Researcher: The target is a peptidase from Gammaproteobacteria.

Target sequence: MTYCLAACVDDGLVFVSDSRTNAGIDQLGVNSKMHAFTDLPGRFFTLLSAGNLATTQAVVARLRRDIRENAKTSLATLDRIRDAADYVGTINRKIVEKYGIESAEEEFVPSADFVFGGQIGTHPHALFHIYAQGNHISSTSMVPFLQIGEQKYGRPILDRIVQMRSSLETAALCGLVSMDSTMRSNASVGPPIELMMYRASSTAPPIHIVYGEDHPYLRTIRESWAVNIRRAFDELPPISLPEGSVHLVDS

Starting minibinder sequence: MRFKSPEELAVYFYLEQGFLRAEIDYNYRTDKYTVKLTRPNGDVAYAYEQDSDDDDDDEYMDVEIIYER

Modeller: All structures and binding effects here are computed, not measured.

Researcher: What does V11S/A22L do to the starting binder?

Modeller: The pair is strongly disfavored by the calculation. In the starting design, binder V11 on the first helix grazes target I207, while A22 on the second strand forms backbone hydrogen bonds with target H208 and V210. The variant has no reliable pose. Leucine may crowd this strand pairing, but the two mutations cannot be judged separately.

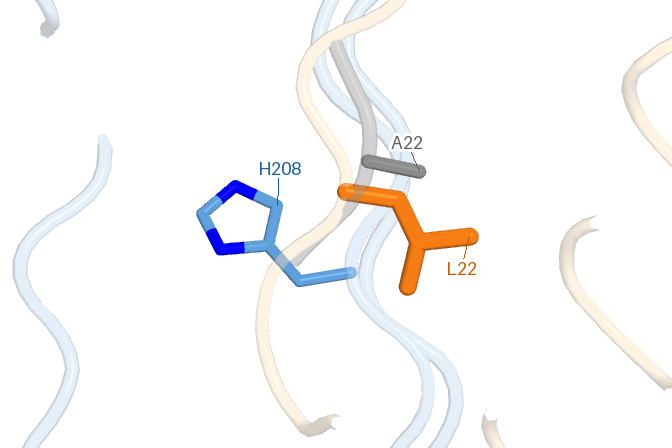
A22L is shown beside target H208, with the old side chain in gray, the new one in orange and target residues in blue. Throughout, dashed lines are the polar contacts of just the one model drawn; only those that persist from model to model count as bonds in the text.

Researcher: How about E23D/P40L?

Modeller: Predicted binding is improved, and this becomes the template for further mutations. On the binder's second strand, D23 rests against target V210 as the glutamate did. In a binder loop, P40 had no consistent contact, whereas L40 brushes target T38 and D39. Binder Y14 loses its contact with target P206. Leucine's longer reach may help, but this trial cannot assign the credit.

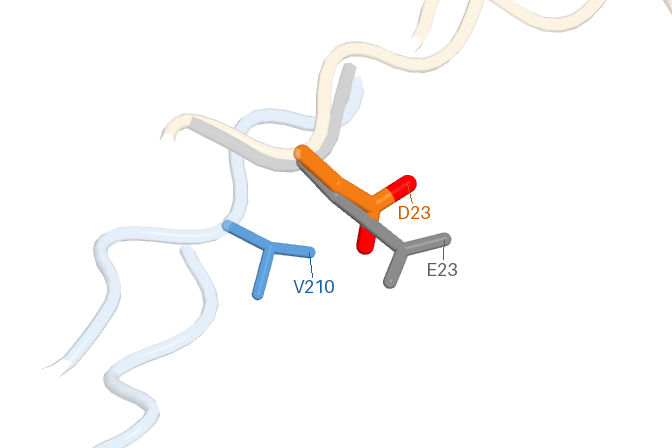
E23D is shown with target V210.

Researcher: What happens with Y14V?

Modeller: It is expected to be a much weaker binder. From the binder's first helix, Y14 lies against target P205 and I207 and hydrogen-bonds to the P205 backbone. With valine, no dependable pose emerges. Its short, branched side chain probably cannot reach across that nonpolar patch, and it is less suited to a helix.

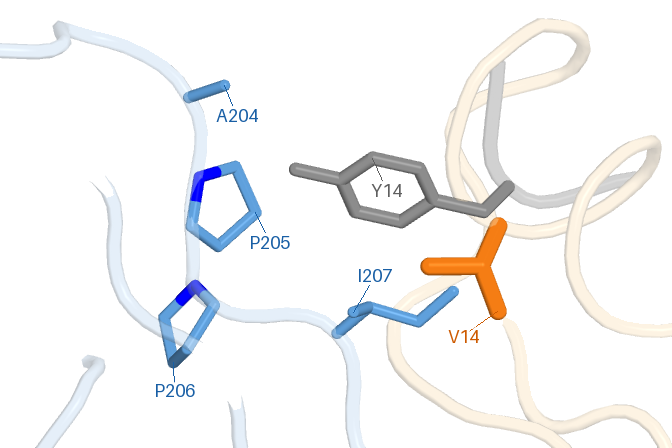
Y14V is laid onto the earlier design's pose near target A204, P205, P206 and I207.

Researcher: And Y28R?

Modeller: That mutation is predicted to be helpful and joins the template. At this binder loop position, tyrosine and arginine both only skim target D214, so the contacts do not explain the gain. Attraction between the positive arginine and the negative aspartate is a plausible reason.

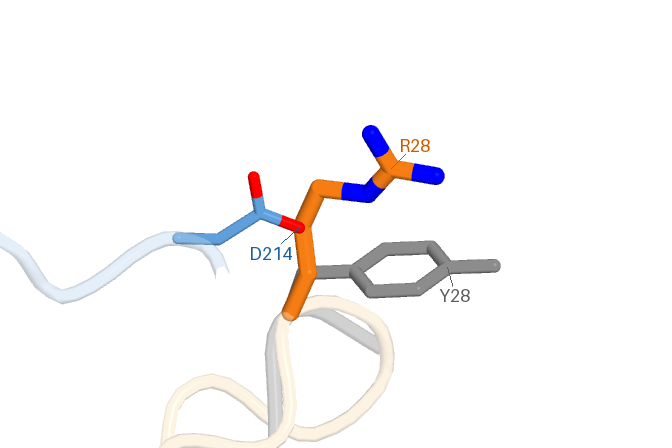
Y28R is shown with target D214.

Researcher: How does A22M fare?

Modeller: It is predicted to destabilize the complex, so alanine stays. Binder M22 keeps the backbone hydrogen bonds to target H208 and V210 and adds side-chain contact with I207. An extra contact need not be a gain: as the leucine variant hinted, there may be little room for bulk beside the paired strands.

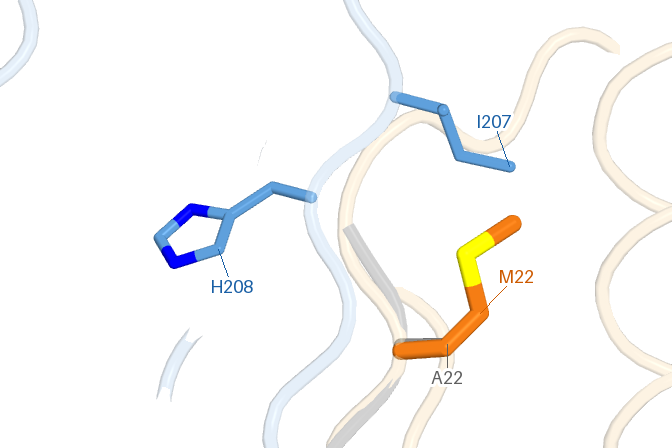
A22M is shown with target I207 and H208.

Researcher: What about E7V?

Modeller: Predicted binding is sharply reduced. E7, on the binder's first helix, sits against target Y211 and hydrogen-bonds to H215. Valine still touches Y211 but has no polar group for the histidine, and binder L40 also loses contact with target D39. Nonpolar contact alone seems a poor substitute for the glutamate.

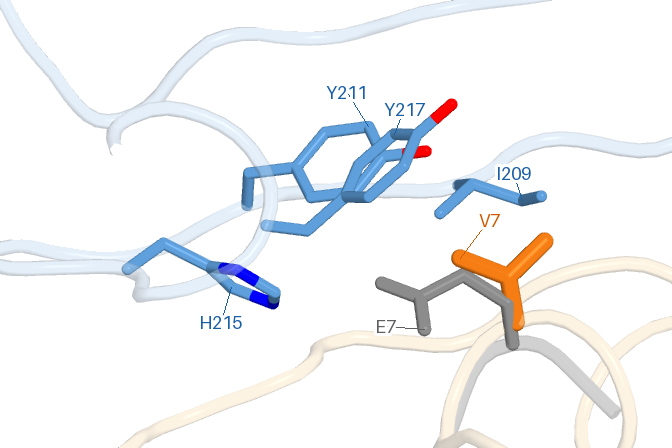
E7V is shown among target I209, Y211, H215 and Y217.

Researcher: And E7K at the same position?

Modeller: The calculation strongly disfavors it, and the template keeps E7. No convincing pose remains in which to look for the contacts with target Y211 and H215. Lysine is long and polar, but it reverses the charge and cannot accept a hydrogen bond. Together with valine, this suggests the site wants an acceptor or a negative charge.

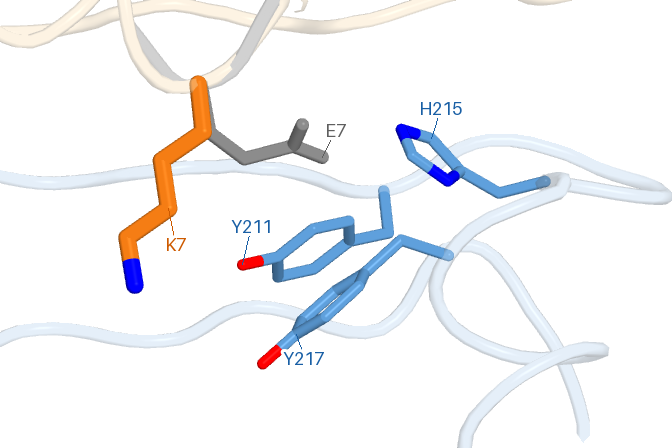
E7K is laid onto the earlier design's pose near target Y211, H215 and Y217.

Researcher: What does Y14M/L20N do?

Modeller: Predicted binding is essentially unchanged, so the template stands. Binder M14 gives up the tyrosine's hydrogen bond and packing at target P205, and lies against I207 and H208. In a binder loop, L20 touched P205 and made a backbone hydrogen bond with H208, while N20 merely grazes H208.

Elsewhere, binder E7 gains contact with target I209, V11 with I207 and L15 with P205, while L40 leaves target T38. The new helix contacts may offset the losses. Methionine, unlike valine, may be long enough to cover the patch, though it is seen only alongside N20.

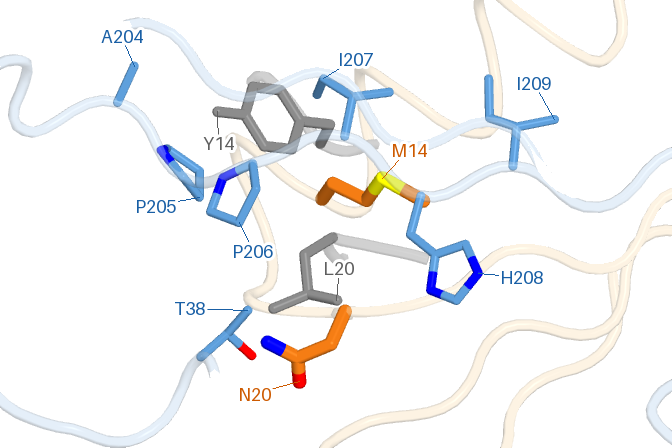
Y14M/L20N is shown with target T38 and the stretch from A204 to I209.

Researcher: What is the result for A22N?

Modeller: It is predicted to be very harmful. Binder A22 pairs through its backbone with target H208 and V210, but the asparagine variant cannot be placed reliably. Every replacement tried here is larger than alanine, which points to limited space. Asparagine may also pay for burying a polar amide near target I207.

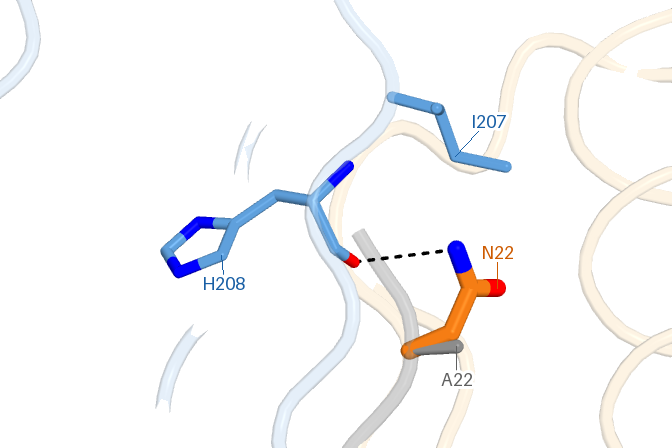
A22N is shown with target I207 and H208.

Researcher: What does Y14V do now that the template carries R28?

Modeller: Predicted binding again falls steeply. There is no trustworthy pose to replace the one with binder Y14 against target P205 and I207. The arginine evidently cannot make up for so short a side chain here.

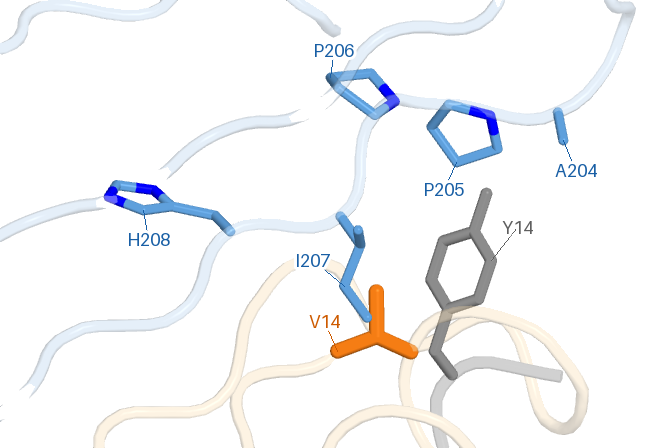
Y14V is laid onto the earlier design's pose near target residues A204 to H208.

Researcher: How about R21Y?

Modeller: This variant is expected to be a far weaker binder. R21, on the binder's second strand, lies against target H208, and with tyrosine the binding pose becomes uncertain. A rigid, neutral ring may be unable to replace the arginine's flexible reach and positive charge.

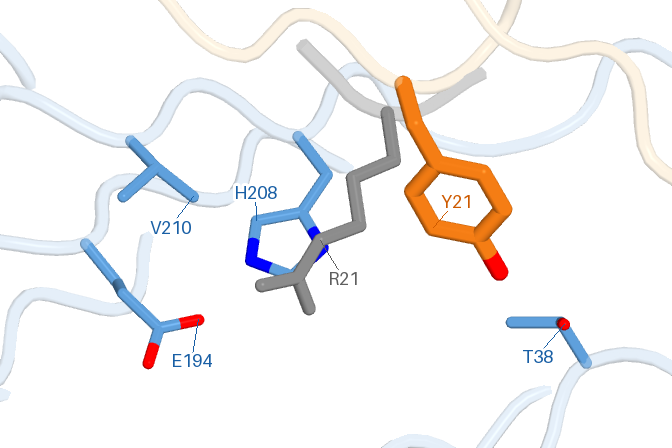
R21Y is shown with target T38, E194, H208 and V210.

Researcher: And P6K/R21A?

Modeller: Together they are predicted to destabilize the complex severely. In the template, P6 on the binder's first helix just reaches target H215, and R21 covers H208. The variant yields no credible pose. Losing the arginine would fit the tyrosine result, but P6K could contribute too.

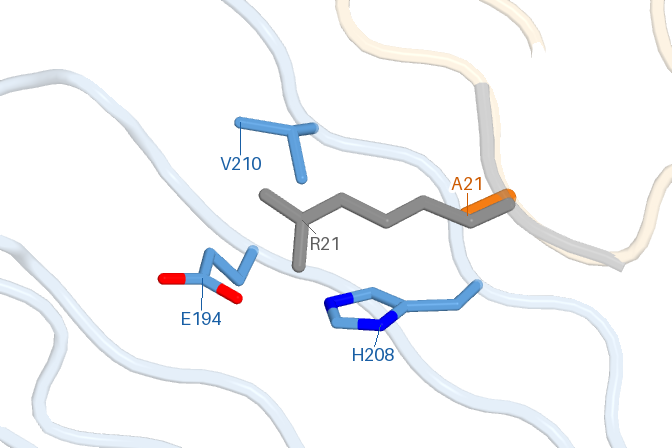
R21A is laid onto the earlier design's pose near target E194, H208 and V210.

Researcher: What happens with L20P?

Modeller: It is favored by the calculation and enters the template. Binder P20 keeps the leucine's contact with target P205 and the backbone hydrogen bond with H208, presumably through its carbonyl, since proline has no backbone NH. Binder L40 shifts from target T38 and D39 to P205. Proline may hold the loop in a shape suited to strand pairing, and the repositioned L40 may also help.

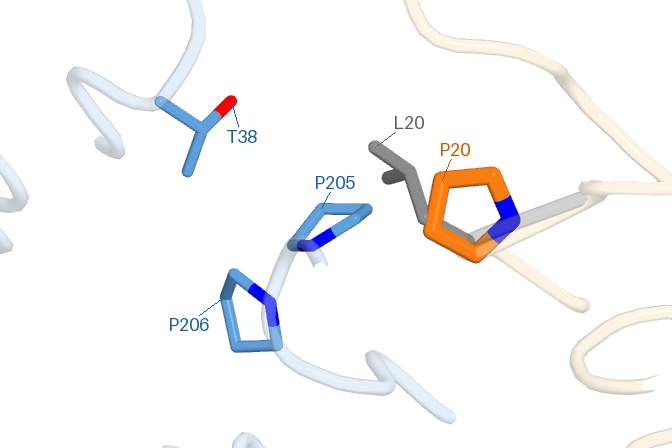
L20P is shown with target T38, P205 and P206.

Researcher: What about D23E, which restores the original residue?

Modeller: It is predicted to be harmless but no better, so D23 stays. Either acid rests against target V210. Binder R21 gains a hydrogen bond to target H208, while binder Y33 loses contact with H215. This indifference suggests that P40L supplied the earlier gain, although the template has changed since then.

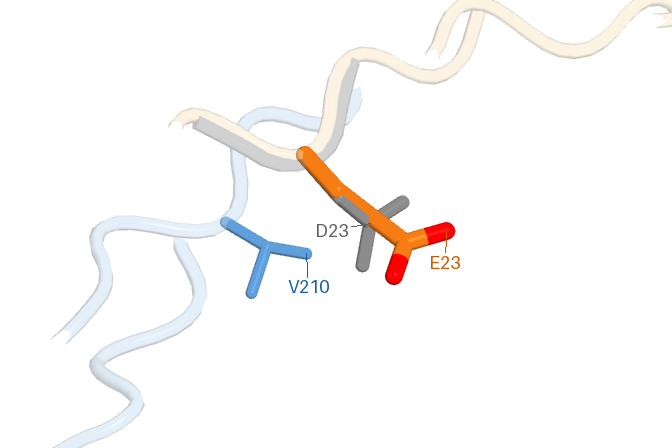
D23E is shown with target V210.

Researcher: How does Y33I fare?

Modeller: Predicted binding is reduced. From the binder's third strand, Y33 lies against target H215 and P216, whereas isoleucine reaches only P216. A broad aromatic ring probably spans this target loop better than a compact, branched side chain.

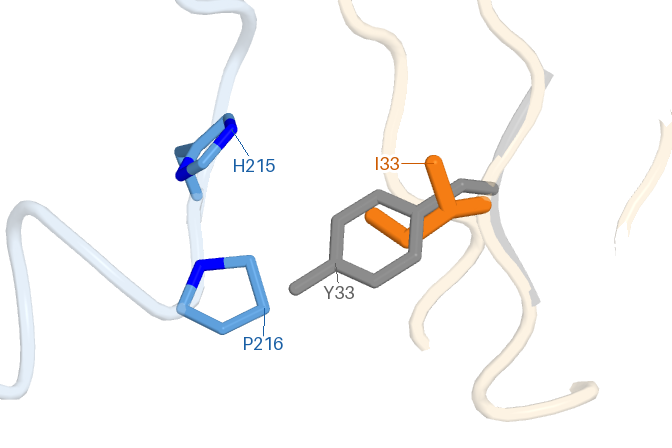
Y33I is shown with target H215 and P216.

Researcher: And Y33L?

Modeller: This is also predicted to be harmful, and Y33 is retained. Leucine likewise keeps target P216 and misses H215. Binder A10 gains contact with target I209, but binder E7 loses its hydrogen bond to H215. Both aliphatic replacements give up the histidine contact, which supports a need for the ring's reach.

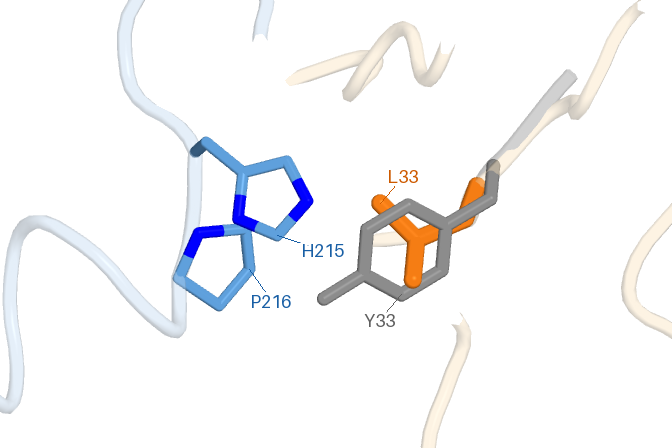
Y33L is shown with target H215 and P216.

Researcher: Which design is best overall?

Modeller: The template carrying L20P/E23D/Y28R/P40L is expected to be a much stronger binder than the starting design, and its interface is modelled with confidence. In this structure, binder R28 forms a salt bridge with target D214, consistent with the charge attraction suggested earlier.

Final sequence: MRFKSPEELAVYFYLEQGFPRADIDYNRRTDKYTVKLTRLNGDVAYAYEQDSDDDDDDEYMDVEIIYER

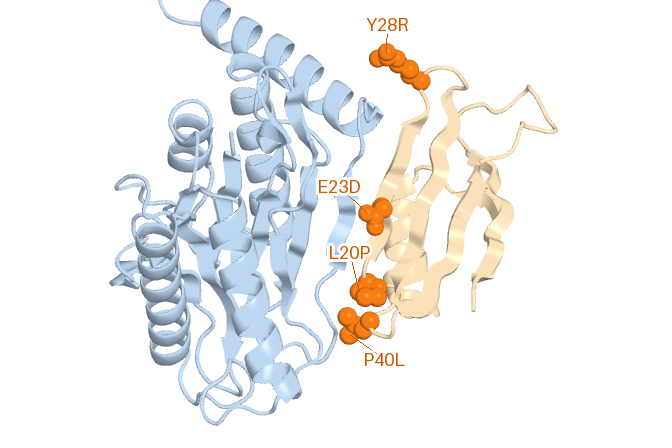
The whole final complex is shown with the target in pale blue, the binder in pale orange and side chains that differ from the start as orange spheres.

Researcher: What does this target want from a binder?

Modeller: The predictions favor a binder strand that pairs with the target's exposed strand, with binder residues 20, 22 and 24 making backbone hydrogen bonds to target H208, V210 and G212. Along it, they favor proline at 20, arginine at 21 against target H208, and a small alanine at 22, while 23 accepts either acid. Binder I24 contacts target I209 and H215, but was never varied.

On one side, the target's P205 to I207 patch suits large, mostly nonpolar side chains, chiefly binder Y14 and probably L40. On the other, the predictions favor binder E7 hydrogen-bonding to target H215, aromatic Y33 across H215 and P216, and positive R28 facing D214. Binder Y26, also never varied, rests against target D214 and P216.

The calculation argues against enlarging binder position 22, putting valine at 14, replacing E7 with valine or lysine, giving up R21, or trading the ring at 33 for a branched aliphatic side chain.